# Exploring a minibinder's interface with the ribonuclease P protein

The starting design is a 67-residue minibinder that lays a helix, two strands and several loops against its target, the ribonuclease P protein component from Spirochaetales. All structures and outcomes described here are computed, not measured.

Target sequence: MKKSLTKKEILRKQSDLKRIFASGKSFKCRGAKILFLPNFLIYNRFAVTLVRKYGNSVERNYSKRILREIYRTQKELISAPYDVVIVLYPGDYSFQDRYEQFNKLLRRANLV

Starting design: EEESNHTYVPTDDPEIIALHKQMSTAVENQGEDSPEVDRLAAQLRAKGVDEIIEDDNGNLYILMIKQ

In silico complex, binder last:
């Protein structure tokens, strides 16, 4: 069954991202970093971001789409309510590699 | 168990913005392993910048190099 991300579940405002980047806890694995912070809502919010030398625009968009898909399928397993940001680092990572990176970070953060 | 002590801060420094734009163009045209990308990365490191992150609206956040 397909699980949708609604507009309210997407972190877009600079003020929200600034707060998470300034005050969030973080964990890193090879290829990715998670930042997370409690929000005071009744649902999780998510963003994927990339380091500046990640790749060209096609590669960047594809990687963001993959991570959003991975989050969308797992979001109901994540402890609520948190704001979650994933930072992607470049590498020759498959969909399965990104899936494993995401799950590793969630476990380290105790969000699952 | 690794714990990262980092704070990303927003930036509107015109020199960092210009280097970021040049870096983005160099990656698009020459690839991320090109000498031009290496040169621009060294200039950012010389300004103390470890990482730059861009959000979906184009806003930039920087992580400073730790001592």
């Amino acid at each position: 069954m397909k699980k949708s991300l609604t507009k309210k579940e997407i972190l877009r405002k600079q003020s929200d991202l600034k707060r998470i980047f300034a005050s969030g806890k973080s964990f890193k694995c090879r290829g990715a970093k998670i930042l997370f912070l409690p929000n005071f809502l009744i649902y999780n919010r998510f963003a994927v971001t990339l380091v500046r030398k990640y790749g060209n625009s096609v590669e960047r968009n594809y990687s963001k789409r993959i991570l959003r898909e991975i989050y969308r399928t797992q979001k109901e397993l994540i402890s609520a309510p948190y704001d979650v940001v994933i930072v992607l680092y470049p590498g020759d990572y498959s969909f399965q590699d990104r899936y494993e990176q995401f799950n590793k970070l969630l476990r380290r953060a105790n969000l699952v | 168990e690794e714990e990262s002590n980092h704070t990303y801060v927003p930036t509107d420094d015109p020199e960092i913005i210009a280097l970021h734009k040049q870096m983005s163009t160099a990656v698009e045209n020459q690839g991320e392993d090109s000498p031009e990308v290496d040169r621009l990365a060294a200039q950012l490191r010389a300004k103390g910048v470890d990482e730059i992150i861009e959000d979906d609206n184009g806003n930039l956040y920087i992580l400073m190099i730790k001592q």

The binder's first strand pairs its backbone with target Arg52, while its first helix runs along the target from Arg52 to Ser57. Binder Tyr8, Ile53 and Tyr61 gather around target Phe21. Each mutant is made from, and compared with, the working design, meaning the highest-ranked sequence so far.

## p.Glu32Lys

Problem: Binder loop residue Glu32 only grazes target Lys53, Tyr54, Gly55 and Pro90. What does reversing its charge do?

Solution: The mutant ranks higher and becomes the working design. Lys32 rests against target Pro90, and binder Glu28 gains a hydrogen bond to target Ser57. The benefit may come from improved seating more than from charge.

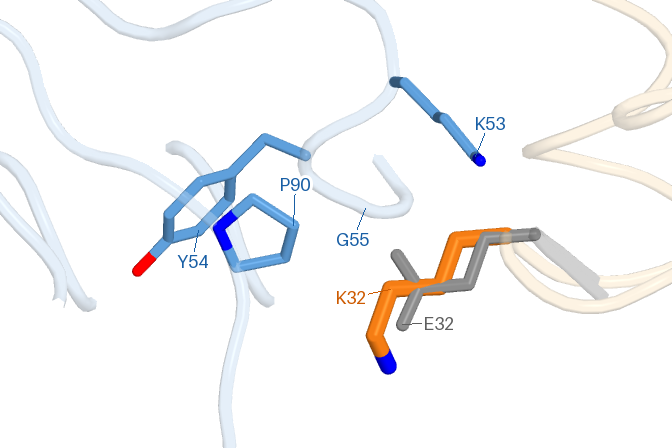
Binder p.Glu32Lys near target Lys53, Tyr54, Gly55 and Pro90, with the old side chain gray, the new one orange and target residues blue. In every panel, a dashed line is a polar contact in that particular model; the discussion ignores those that don't recur across predictions.

## p.Asp56Pro

Problem: Asp56, in the loop between the binder's strands, forms salt bridges with target Lys64 and Arg68. How does proline compare?

Solution: It is predicted to be tolerated, with about the same rank, and is not adopted. Pro56 contacts target Leu17, and this nonpolar packing may offset the lost salt bridges.

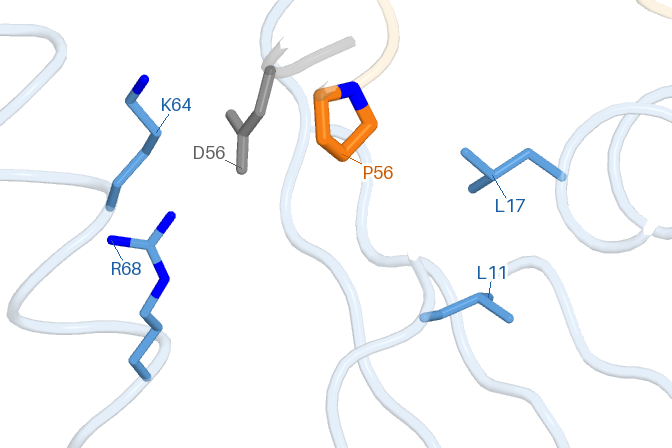
Binder p.Asp56Pro with target Leu11, Leu17, Lys64 and Arg68.

## p.Glu28Met/p.Tyr61Phe

Problem: Binder helix residue Glu28 touches target Asn56 and hydrogen-bonds to Ser57. Tyr61, on the binder's second strand, meets target Lys18 and Phe21. What if both lose their polar groups?

Solution: The pair ranks far lower and is discarded. No reliable binding arrangement emerges, so contacts cannot explain the result, and this mutant alone cannot separate the two substitutions.

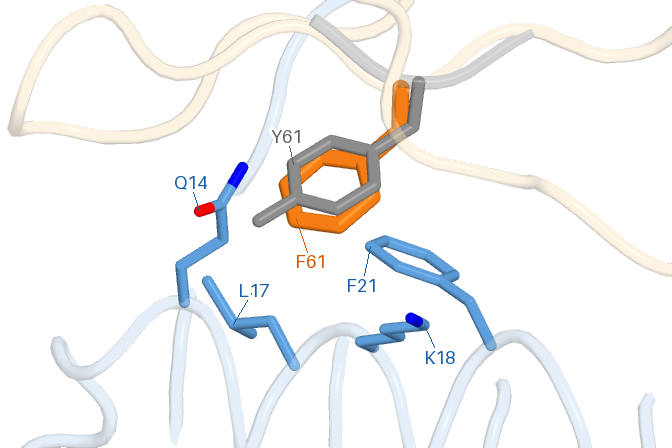
Binder p.Tyr61Phe with target Gln14, Leu17, Lys18 and Phe21.

## p.Glu28Tyr

Problem: Binder Glu28 hydrogen-bonds to both the backbone and side chain of target Ser57. What happens with tyrosine here?

Solution: Predicted affinity decreases sharply. Tyr28 still touches target Asn56 but makes neither bond to Ser57, suggesting that packing cannot replace them.

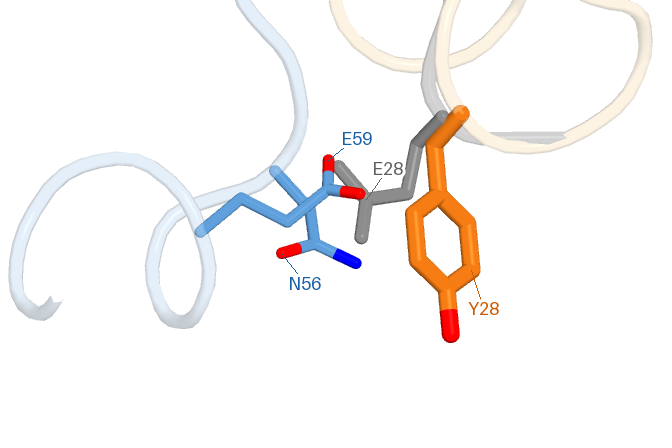
Binder p.Glu28Tyr near target Asn56 and Glu59, with the old binder superimposed on the new pose.

## p.Ile53Tyr

Problem: Ile53, on the binder's first strand, nestles against target Phe21, Val51 and Val87. How does an aromatic ring fare there?

Solution: The mutant underperforms in silico. Tyr53 keeps those partners, but other contacts disappear, including that of binder Tyr8 with target Leu35. The bulkier ring probably disturbs the surrounding fit.

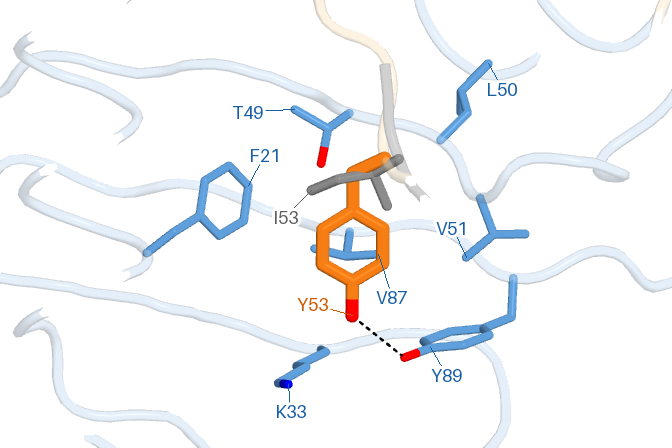
Binder p.Ile53Tyr among target residues including Phe21, Val51 and Val87.

## p.Glu28Met

Problem: Binder Glu28, the partner of target Asn56 and Ser57, now becomes methionine on its own. What follows?

Solution: The modelled interaction gets weaker. Met28 finds no lasting contact, presumably because it has glutamate's reach without its hydrogen-bonding carboxylate.

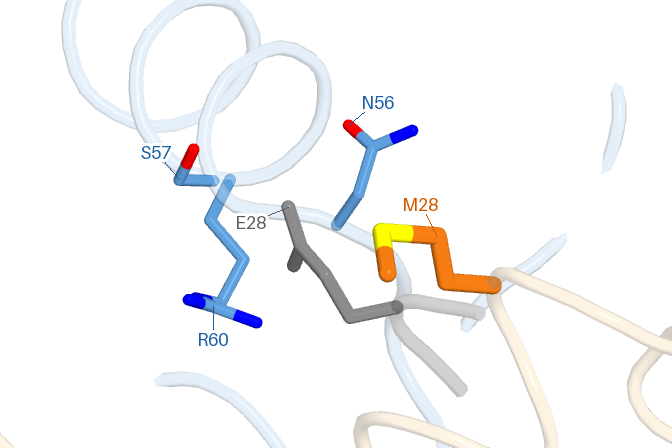
Binder p.Glu28Met with target Asn56, Ser57 and Arg60.

## p.Val27Ile/p.Asn57Asp

Problem: Binder helix residue Val27 touches target Gly55, and binder loop residue Asn57 hydrogen-bonds to the backbone of target Arg12. What comes of enlarging one and charging the other?

Solution: Predicted affinity increases, and both substitutions enter the working design. Ile27 reaches target Asn56 as well as Gly55, while Asp57 forms a salt bridge with Arg12. On this evidence, either could be responsible.

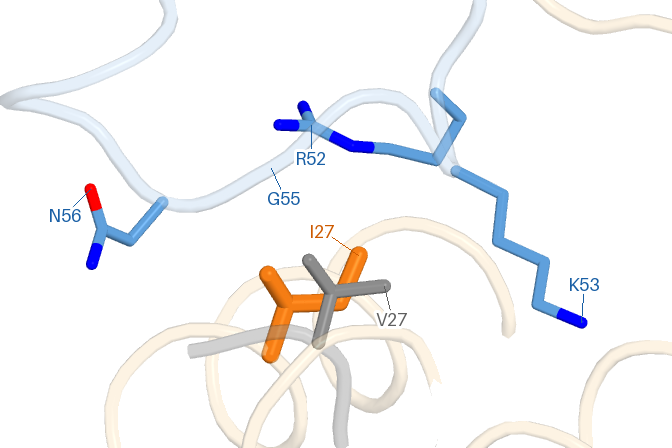
Binder p.Val27Ile with target Arg52, Lys53, Gly55 and Asn56.

## p.Lys32Leu/p.Leu63Ser

Problem: Binder Lys32 leans on target Pro90, while Leu63, on the binder's second strand, just brushes target Lys33. What if the first turns nonpolar and the second polar?

Solution: The combination is predicted to be severely damaging. Leu32 moves to target Lys53 and Tyr54, Ser63 has no stable partner, and binder Glu54 loses its bonds to target Thr49 and Arg52. Those losses may matter, but neither substitution can be singled out.

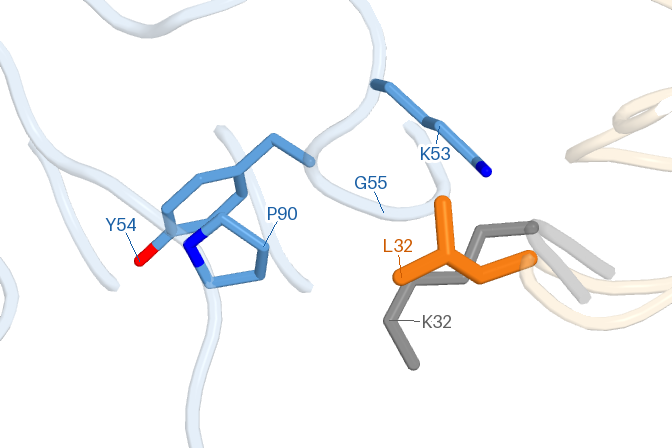
Binder p.Lys32Leu with target Lys53, Tyr54, Gly55 and Pro90.

## p.Met23Gln

Problem: Met23, in the binder's first helix, lies against target Arg52. How does a polar side chain of similar length compare?

Solution: It ranks far lower. Gln23 only skims target Arg52 and Lys53. Arginine has a hydrocarbon stem as well as a charged tip, and methionine probably packs against it better.

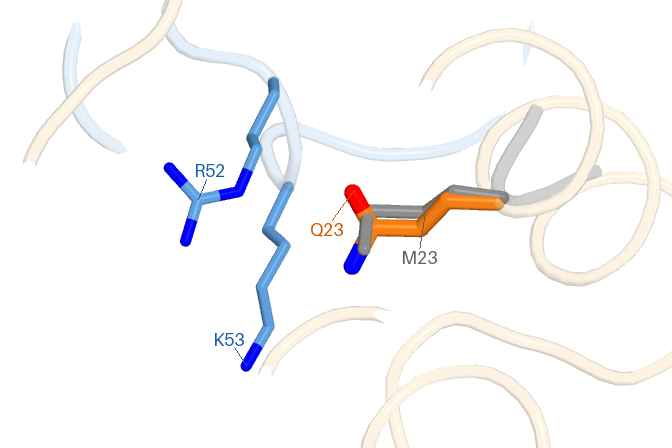
Binder p.Met23Gln with target Arg52 and Lys53.

## p.Asp57Asn

Problem: Binder Asp57 makes a salt bridge with target Arg12. What does restoring asparagine do while binder Ile27 stays?

Solution: Predicted affinity is essentially unchanged, and the working design keeps Asp57. Asn57 recovers its hydrogen bond to the Arg12 backbone. The salt bridge therefore seems dispensable, pointing to Ile27 as the main source of the earlier gain.

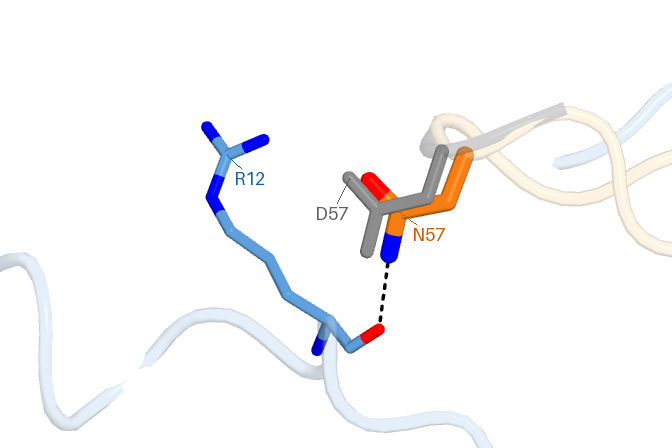
Binder p.Asp57Asn beside target Arg12.

## p.Glu28Arg

Problem: Binder Glu28 sits against target Asn56 and Ser57, hydrogen-bonding to the latter. What is the effect of a long, positive side chain?

Solution: The modelled interaction gets much weaker. Arg28 holds no persistent contact. Arginine donates hydrogen bonds, whereas this site appears to need an acceptor, and the basic surroundings may also repel it.

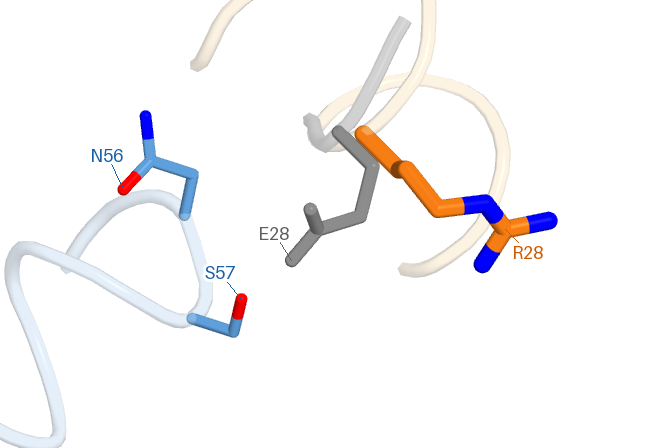
Binder p.Glu28Arg with target Asn56 and Ser57.

## p.Tyr61Gly

Problem: Binder Tyr61 now rests on target Gln14 and Phe21. What happens when glycine takes its place?

Solution: The mutant underperforms by a wide margin in silico. Gly61 makes no lasting contact, and the binder shifts on the target. Removing the ring probably leaves a gap, and glycine may also loosen the strand.

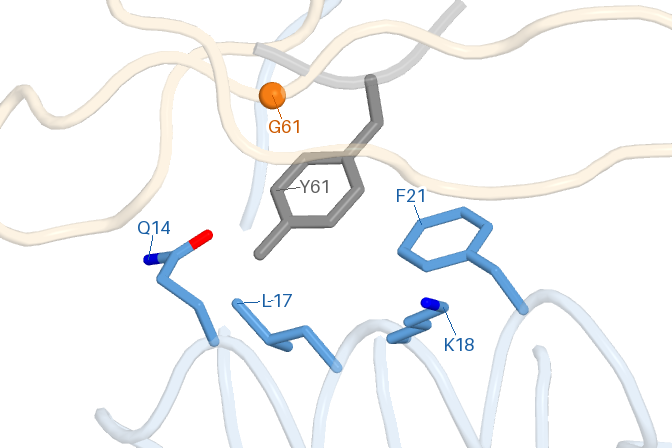
Binder p.Tyr61Gly with target Gln14, Leu17, Lys18 and Phe21.

## p.Glu28Asp

Problem: Binder Glu28 bonds to the backbone and side chain of target Ser57. How does the same charge fare on a chain one carbon shorter?

Solution: Predicted affinity decreases steeply. Asp28 keeps the contact with target Asn56 and the bond to the Ser57 backbone, but loses the side-chain bond. Distant contacts change too, so the shorter reach may pull the binder out of position. Charge alone seems insufficient.

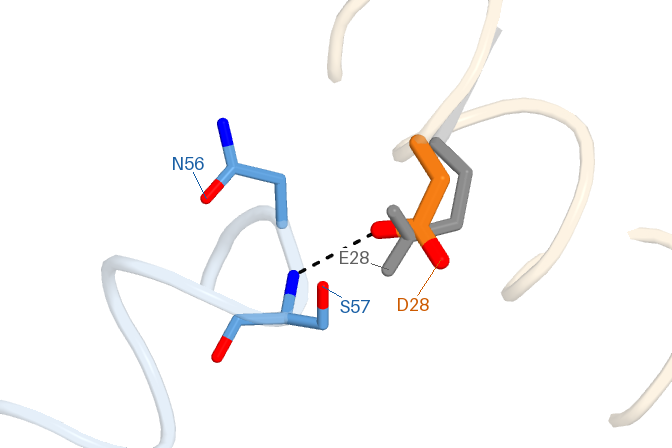
Binder p.Glu28Asp with target Asn56 and Ser57.

## p.Tyr8Ser

Problem: Binder loop residue Tyr8 contacts target Phe21 and Leu35 and hydrogen-bonds to Lys33. What does a smaller hydroxyl-bearing residue do?

Solution: Serine is predicted to be damaging. Ser8 scarcely reaches Phe21, and nearby binder Ser4 loses its hydrogen bond to target Ser26. The ring likely supplies packing while carrying the hydroxyl out to Lys33.

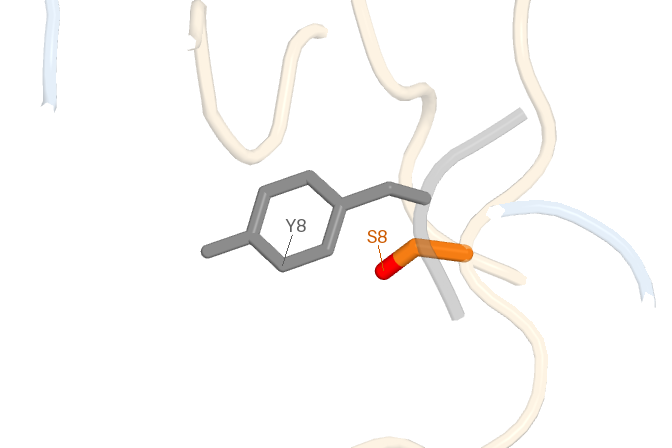
Binder p.Tyr8Ser, with the old binder superimposed on the new pose and no target residue near enough to draw.

## p.Tyr61Phe

Problem: Binder Tyr61, lying against target Gln14 and Phe21, gives up only its hydroxyl. How does the design respond?

Solution: It ranks lower. Phe61 stays on Phe21 but trades Gln14 for target Lys18, and binder Glu54 loses its bond to target Thr49. The hydroxyl may help position the ring.

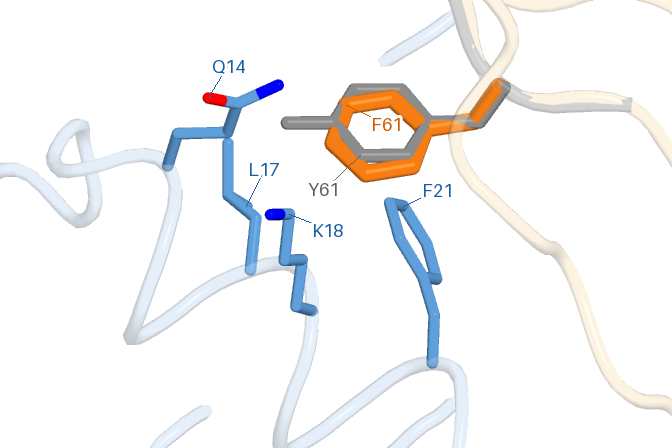
Binder p.Tyr61Phe with target Gln14, Leu17, Lys18 and Phe21.

## p.Ile53Lys

Problem: Binder Ile53 now sits among target Phe21, Thr49 and Val51. What does a flexible, charged side chain do here?

Solution: The mutant ranks far lower. The model cannot place the binder reliably, leaving no contacts to interpret. Burying a charge in this largely nonpolar patch is a plausible cause.

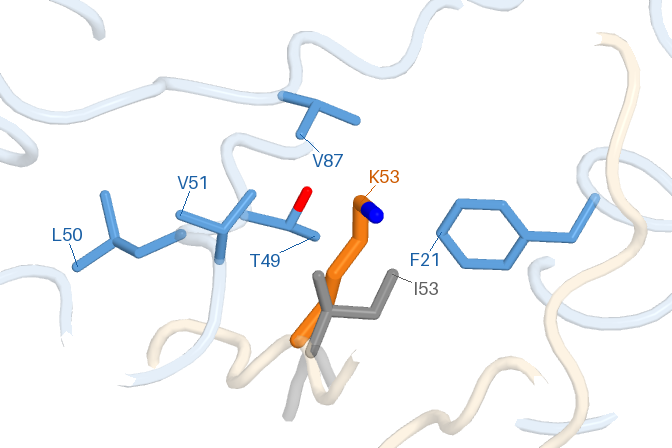
Binder p.Ile53Lys with target Phe21, Thr49, Leu50, Val51 and Val87.

## p.His20Asp

Problem: His20, in the binder's first helix, touches and hydrogen-bonds to target Arg52. How does aspartate compare?

Solution: The mutant outperforms the working design in silico and replaces it. Asp20 stays against Arg52 and forms a salt bridge with it. That charge pairing probably outweighs the loss of binder Ser24's hydrogen bond to the same arginine.

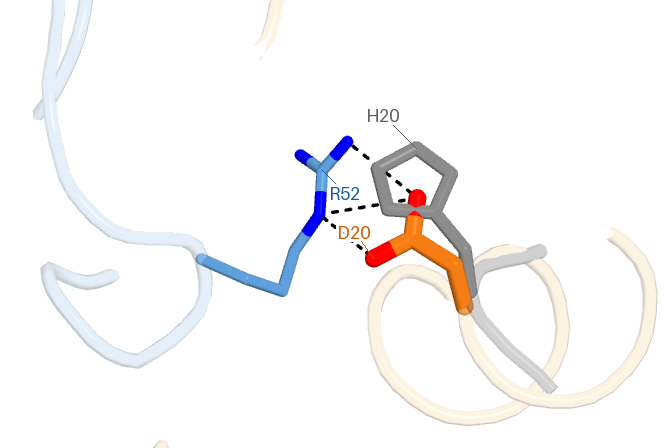
Binder p.His20Asp beside target Arg52.

## p.Tyr61Asn

Problem: Binder Tyr61 spans target Gln14 and Phe21. What happens with a compact polar amide instead?

Solution: The modelled interaction gets far weaker, so tyrosine stays. Asn61 makes only glancing contact with target Gln14 and Leu17, while binder Leu63 moves onto target Phe21. Alongside the glycine and phenylalanine results, this suggests that the ring matters most and the hydroxyl adds to it.

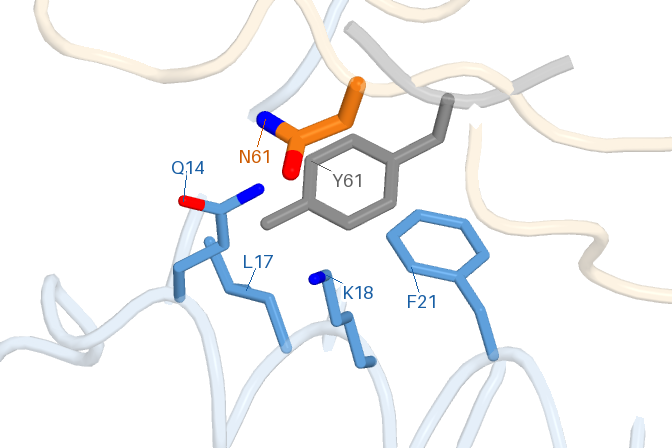
Binder p.Tyr61Asn with target Gln14, Leu17, Lys18 and Phe21.

## The resulting design

The best design carries p.His20Asp/p.Val27Ile/p.Glu32Lys/p.Asn57Asp. It ranks far higher than the starting design, and its interface is predicted with confidence.

Final sequence: EEESNHTYVPTDDPEIIALDKQMSTAIENQGKDSPEVDRLAAQLRAKGVDEIIEDDDGNLYILMIKQ

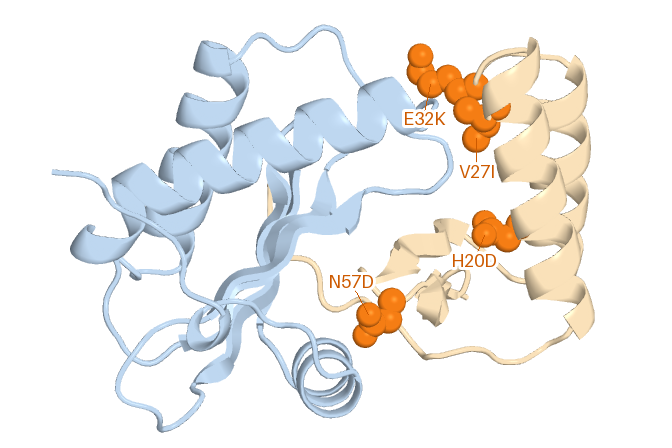
The whole final complex, with the target pale blue, the binder pale orange and side chains that differ from the start as orange spheres.

## What this target wants from a binder

Around target Phe21, the predictions favor a snug cluster of binder Tyr8, Ile53 and Tyr61. They disfavor shrinking either tyrosine, removing the hydroxyl at position 61, or placing a bulky ring or positive charge at position 53.

At target Ser57, they favor binder Glu28, apparently for its combination of reach and hydrogen-bond acceptors. Methionine, tyrosine, arginine and even aspartate all rank lower.

Along target Arg52 to Asn56, they favor an acidic side chain at binder position 20 and nonpolar packing from Met23 and Ile27, with polar glutamine disfavored at 23. Negative charge is not rewarded everywhere on this basic target, however: lysine outranks glutamate at binder position 32, and the salt bridges of binder Asp56 and Asp57 can each be traded away with little predicted effect.